Substitutions in a minibinder against a bacterial SnoaL-like domain protein

Target sequence: MPDDEHGEHGENGENDQHGGLDGLRRQVQYLTDRTAIIDCIADHARGCDRHDLDLIAGTYHPDGVDEHGAKTNPGPEYGAWANTVHGATSQQHLHNITTHSCEIDGDVAHAESYVLVTLLSPDGRTATLINGRYLDRLERRDGIWKISLRRSTVELMLTADASALQTPVFQRQGYLKGTRDQHDLAYQRPLRLDSPAPARW

Starting minibinder: IDLLEFEPDILYFGLQPLFTNDDDLQEMLPIARKIFKKEVLENKELLKKFTTDKEFHEFARGIMVVLRAMASEFVARKKAERGE

Predicted structure:
């Protein structure tokens, strides 16, 4: 090959994050950090929906704080409060993490995560739908990203009929029902078709 | 773990969505608290049988179904008294 612009280092590798080994290391570190942060936020939501106290607590630093309206909890204690309140006031709930934005500055990150929360009433006939956002400050300590501060917003709150779940037409379909414990099939490894369902409608 | 400290939040979050009038909610909460205390917190024979937090949550949720039915009737009566 007589000429190779692709091998030309005239673009100066020290000039950008793509042009040298240090640039590549920074880019890999950024992608690793972004992945760890979104996984932390997703683990919190998944922990809440499975009532997984260790998973929830593990998303906070020991000094982390969670604000939900007038209630503020030490982060490691949030799961006990949330599981008790939601366990006594709903049959089931989902925390869907949606639109996500994150700014990383060294060992500190600020994330904005939209969340759609749905809660099935105690008698299972209605649902509360809450659109909100998690406003998170995360910190990397000893190479691990966790929440230092969460402030939750409520942007919309709706009530809807959920009585279709009580009908014979729906229940004859035999859909799996999520459980708020670690018997949920999400914990089965490997996932198997022949495992008994912990719950069906 | 002693979950008695969460009782006010259980009652508030369980009942508040049924109310649009704060004075009505503040009137209902003491009534609901008395029932919850008697049927759940002071039910020592049943509490001795619970081996997991989930069992407590499920029992308390059963009581919440009743409390919400009472609250719905209470709200309807208050609205009728006000001509709403």
């Amino acid at each position: 090959m007589p000429d190779d612009e692709h091998g030309e280092h005239g673009e100066n590798g020290e000039n950008d994050q793509h042009g040298g080994l240090d640039g590549l290391r920074r880019q890999v570190q950024y992608l690793t950090d972004r992945t760890a942060i979104i996984d932390c936020i997703a683990d919190h939501a998944r922990g809440c929906d499975r009532h997984d106290l260790d998973l929830i607590a593990g998303t906070y630093h020991p000094d982390g704080v969670d604000e939900h309206g007038a209630k503020t909890n030490p982060g490691p204690e949030y799961g006990a409060w949330a599981n008790t309140v939601h366990g006594a006031t709903s049959q089931q709930h989902l925390h869907n993490i949606t639109t996500h934005s994150c700014e990383i500055d060294g060992d500190v990150a600020h994330a904005e995560s939209y969340v759609l929360v749905t809660l099935l009433s105690p008698d299972g006939r209605t649902a509360t739908l809450i659109n909100g956002r998690y406003l998170d400050r995360l910190e990397r300590r000893d190479g691990i990203w966790k929440i230092s501060l969460r402030r939750s917003t409520v942007e919309l709150m709706l009530t809807a009929d959920a009585s279709a779940l009580q009908t014979p037409v729906f229940q004859r379909q035999g859909y799996l029902k999520g459980t708020r414990d670690q018997h949920d099939l999400a914990y089965q490894r490997p996932l198997r078709l022949d495992s008994p369902a912990p719950a069906r409608w | 773990i002693d979950l008695l400290e969460f009782e006010p939040d259980i009652l508030y979050f369980g009942l508040q969505p049924l109310f649009t009038n704060d004075d009505d909610l503040q009137e209902m909460l003491p009534i609901a608290r008395k029932i919850f205390k008697k049927e759940v917190l002071e039910n020592k024979e049943l509490l001795k049988k619970f081996t997991t937090d989930k069992e407590f949550h499920e029992f308390a949720r059963g009581i919440m179904v009743v409390l919400r039915a009472m609250a719905s009737e209470f709200v309807a009566r208050k609205k009728a008294e006000r001509g709403e």

The site centred on a target helix bearing W81, T84, V85 and A88, and a target loop around P122. Binder helix 1 lay against the former through F6, D9, I10 and F13, while binder helix 3 reached from that helix to the loop. All structures and outcomes here were computed, not measured. Each variant was compared with the working design, the best up to that point.

1. The V66P variant was predicted to interact better with the target. Neither side chain at this helix 3 position made steady contact. Binder A60 gained packing on target A88, while F6 and I10 lost contact with target A80 and T84, respectively. Proline may have reshaped the helix. V66P was carried forward.

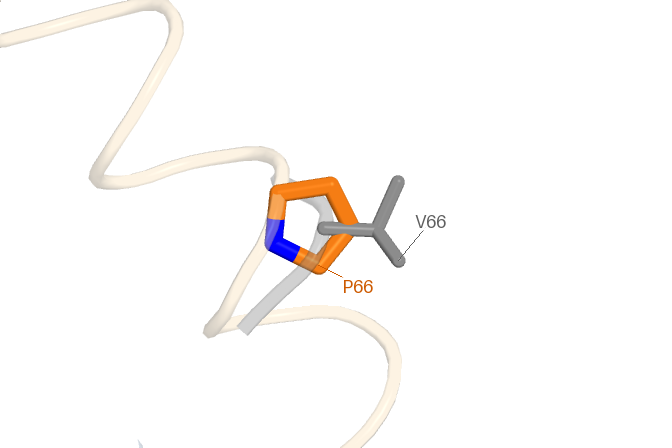
V66P is shown with no target residue near enough to draw; in the close-ups, old side chains are gray, new ones orange and target residues blue. Here and below, any dashes link polar atoms that lie close in one sampled model; the text follows the consensus of the predictions, so the two can differ.

2. Predicted binding of the L47Q variant was about unchanged. This helix 2 position had no steady target contact with either residue. The salt bridge from binder K54 to target D181 disappeared without evident cost. The substitution was not kept.

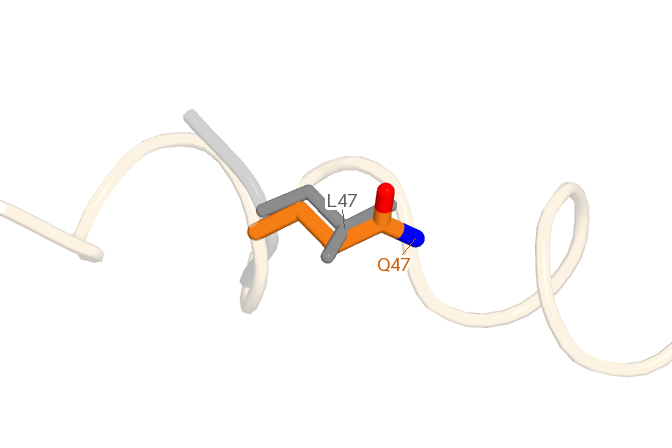
L47Q is shown with no target residue near enough to draw.

3. Against the working design, the H57S variant was predicted to bind worse, and was discarded. The helix 3 histidine had covered target N83, T84 and G87, whereas serine reached only G87. Binder R61 also lost contacts. Serine was probably too small to cover this face of the target helix.

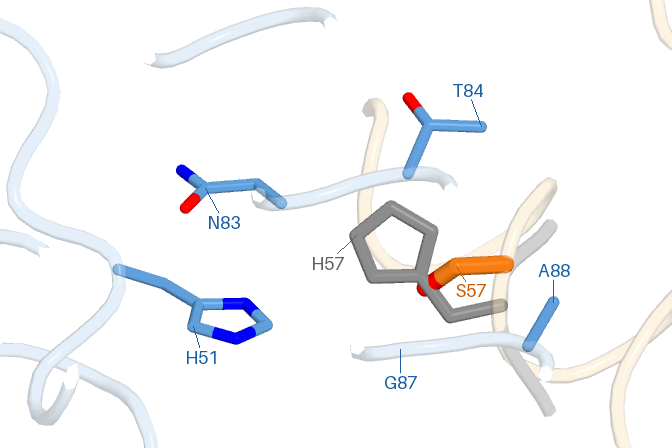
H57S is shown beside target N83, T84, G87 and A88.

4. The modelled interaction of the R61Q variant was essentially unaffected. Glutamine preserved the hydrogen bonds from helix 3 to the backbone of target G87 and S90, and the packing on A88 and P122. It lost packing on target S90 and Q91 but removed a positive charge near target R180, effects that may have cancelled. R61 stayed.

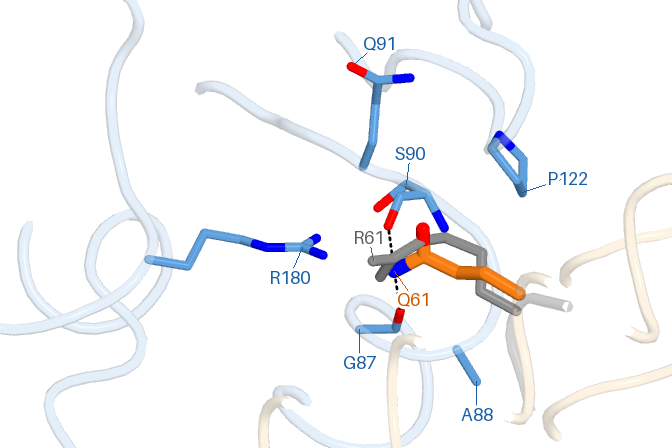
R61Q is shown among target G87, S90, Q91, P122 and R180.

5. Computed binding of the I1L variant was about the same. At the binder's N-terminus, leucine rested on target T84, which isoleucine had only grazed, and binder H57 gained a hydrogen bond to that threonine. These additions brought no clear advantage, and I1 stayed.

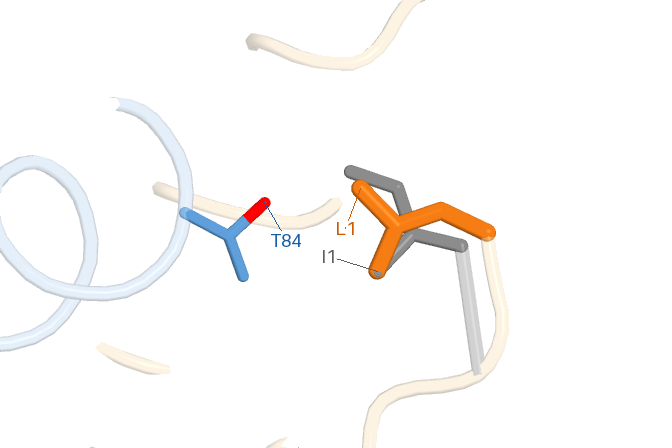
I1L is shown beside target T84.

6. The I1M/R33K/R68Y/F74H variant was judged far worse in predicted binding, and was dropped. It could not be placed reliably on the target. Binder R68 had lain against target P122 and I1 had brushed T84, while R33 and F74 had no steady contact. No single substitution could be blamed.

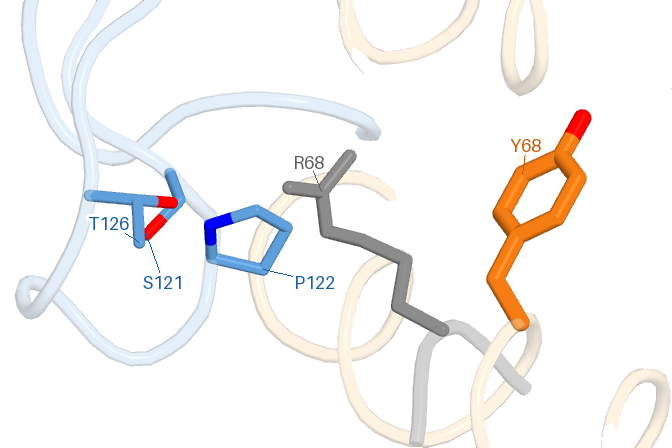
R68Y is overlaid on the working design's pose, near target S121, P122 and T126.

7. With Q16D, the predicted interaction suffered, so Q16 stayed. The helix 1 glutamine had just reached target M157, and aspartate made no steady contact. A charge near a nonpolar side chain may have been unfavourable, but so small a contact change explained little.

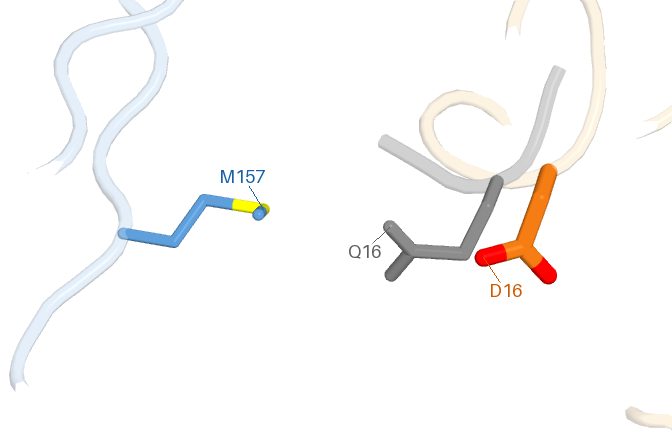
Q16D is shown near target M157.

8. Modelled binding of the F6Y/D9E/I10H/R68I variant was severely impaired, with no dependable pose. Binder F6 had packed on target W81 and T84, I10 on A88, and R68 on P122. Binder D9 had formed a salt bridge with target K71 and a hydrogen bond with W81. Added polarity or altered reach in helix 1 may have spoiled this fit, but the causes were inseparable. None was kept.

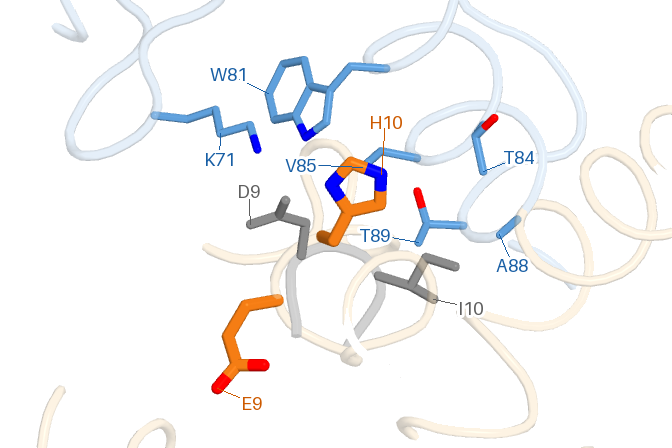
I10H and D9E are overlaid on the working design's pose, near target K71, W81, V85 and A88.

9. The F6I/F13H/P17R/R68E variant was predicted to bind far worse than the working design, and was set aside. Its placement was uncertain. The original residues had packed on target W81 and T84 (F6), W81 and V85 (F13), T128 (P17) and P122 (R68). Together, the replacements probably made the binder too polar for these largely nonpolar contacts.

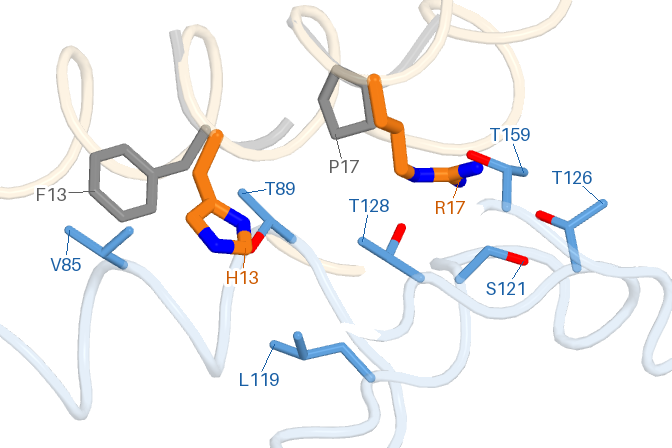
F13H and P17R are overlaid on the working design's pose, near target V85, T126 and T128.

10. The computed interaction of the K54Y variant suffered, and lysine stayed. Tyrosine at this helix 3 position gave up the salt bridge to target D181 and made no steady contact in return. Binder R61 also lost its hydrogen bonds to target G87 and S90. Since variants 2 and 4 had lost the bridge harmlessly, that loss was probably not the whole cause.

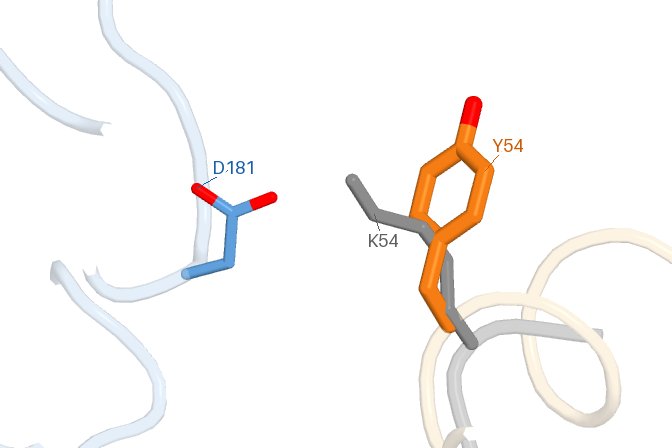
K54Y is shown near target D181.

11. Predicted binding of the I1R/F6W/F13Q/H57L variant was greatly impaired, and no credible pose emerged. All four original residues had touched the target helix, with F6 and F13 both on target W81 and H57 across N83, T84 and G87. Changing size and polarity together plausibly disrupted that fit. The set was discarded.

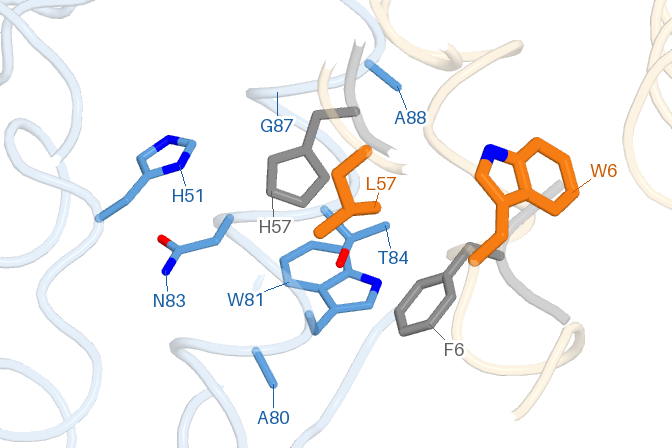
H57L and F6W are overlaid on the working design's pose, near target W81, N83, T84 and G87.

12. The P17I variant was judged far worse in modelled binding, and lacked a reliable pose. The helix 1 proline had packed on target T128. Isoleucine is also nonpolar, so greasiness alone was apparently insufficient; proline's compact ring or its constraint on the backbone may have mattered. P17 stayed.

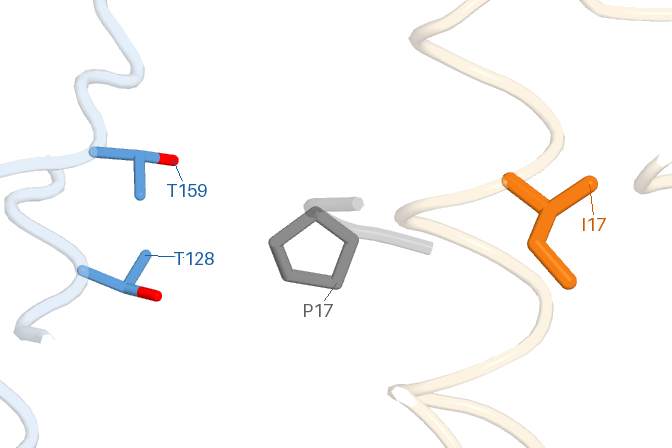
P17I is overlaid on the working design's pose, near target T128 and T159.

13. With R68Y, the predicted interaction benefited. Arginine in helix 3 had touched only target P122, whereas tyrosine also packed on S121 and T126. Aromatic rings sit well against proline, which may explain the gain. Binder H57 acquired a hydrogen bond to target T84, and R61 switched its backbone partners from target G87 and S90 to P122. R68Y was carried forward.

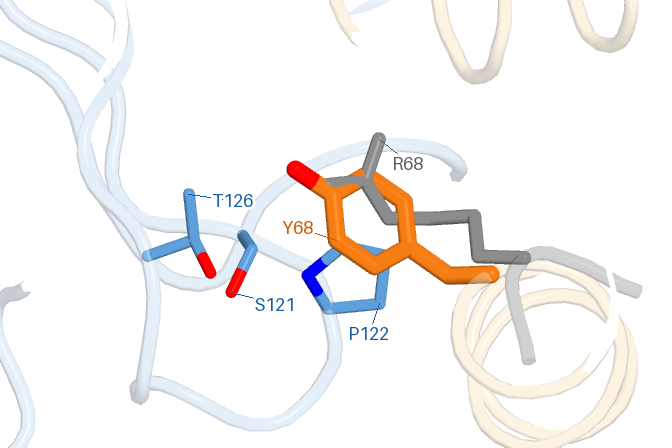
R68Y is shown against target S121, P122 and T126.

14. Computed binding of the I1M/L25F/R33K/F56H variant was improved, and all four substitutions were carried forward. Methionine packed on target T84 more fully than isoleucine had, while the other three positions made no steady contact. Leucine had made a similar contact without benefit, so the gain could not be assigned to M1. With I1M, R33K and R68Y now accommodated, F74H became the likeliest suspect in variant 6.

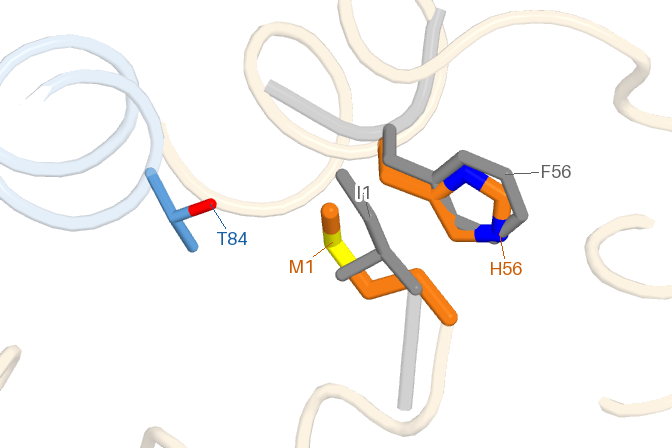
I1M and F56H are shown with target T84.

15. The F6V/F13W/K54M/V65D variant was predicted to bind far worse, and was dropped. Valine scarcely reached target W81 and T84, and tryptophan kept V85 but exchanged W81 for M157. Methionine could not form the salt bridge to target D181. Aspartate only grazed target P122, where valine had packed on P122 and D123. Binder D9 also lost its bridge to target K71. The penalty may have been cumulative.

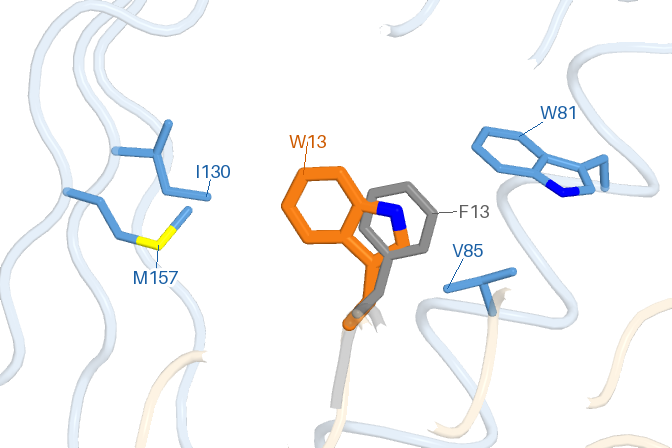
F13W is shown among target W81, V85, I130 and M157.

16. With the reversion Y68R, the modelled interaction suffered. Arginine again touched only target P122, giving up S121 and T126, and binder P17 lost its packing on target T128 and M157. Binder R61 regained its hydrogen bonds to target G87 and S90, but lost the one to P122. This supported the value of the aromatic ring, and Y68 stayed.

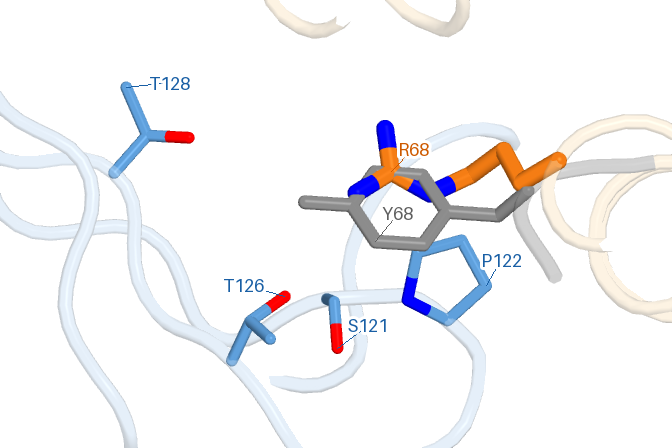
Y68R is shown near target S121, P122, T126 and T128.

17. Predicted binding of the D9E/I10P/E58L/R61M variant was severely impaired, with no trustworthy pose. Binder D9 had engaged target K71 and W81, I10 had packed on A88, and E58 had brushed R180. Methionine could not supply R61's hydrogen bond to target P122, and another proline might have distorted helix 1, but neither effect was isolated. The set was discarded.

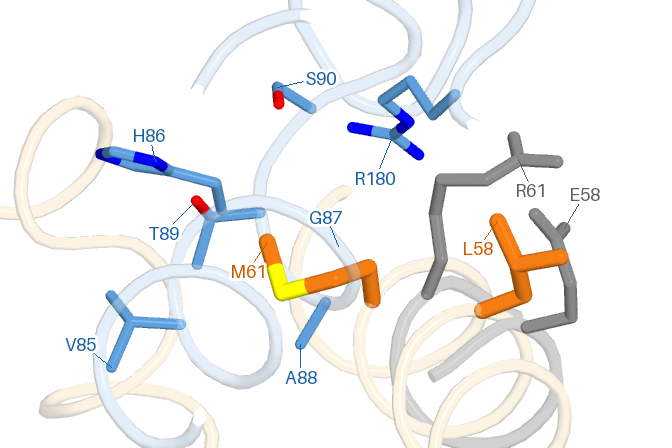
R61M and E58L are overlaid on the working design's pose, near target G87, A88, S90 and R180.

The best design was variant 14, carrying I1M/L25F/R33K/F56H/V66P/R68Y. It had a confidently modelled interface and was predicted to bind far better than the starting minibinder.

Final sequence: MDLLEFEPDILYFGLQPLFTNDDDFQEMLPIAKKIFKKEVLENKELLKKFTTDKEHHEFARGIMVPLYAMASEFVARKKAERGE

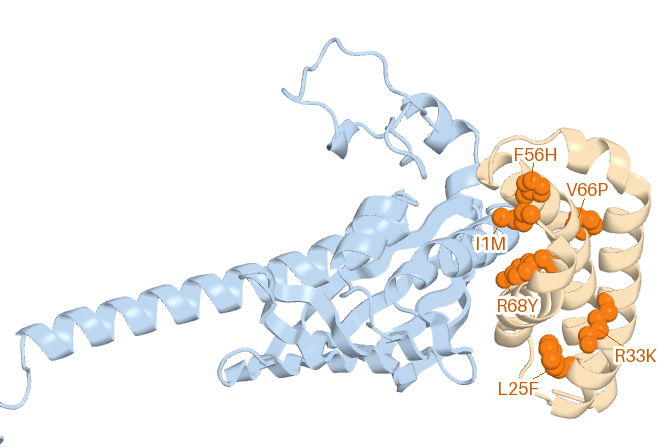
The final complex is shown with the target pale blue, the binder pale orange and the side chains that differ from the start as orange spheres.

For this target, the predictions favoured tyrosine at binder position 68 against the target P122 loop, and histidine over serine at 57 across target N83, T84 and G87. Position 61 accepted arginine or glutamine, both able to hydrogen-bond to the target backbone. Proline was preferred at 17, against target T128, and at 66, which made no steady contact.

In helix 1, F6 and F13 covered target W81, I10 rested on A88, and D9 paired with K71. Keeping these aromatic, aliphatic and acidic side chains appeared prudent, although they were only changed in groups. The predictions argued against aspartate at 16, isoleucine at 17, tyrosine in place of K54, and replacing several interface residues at once.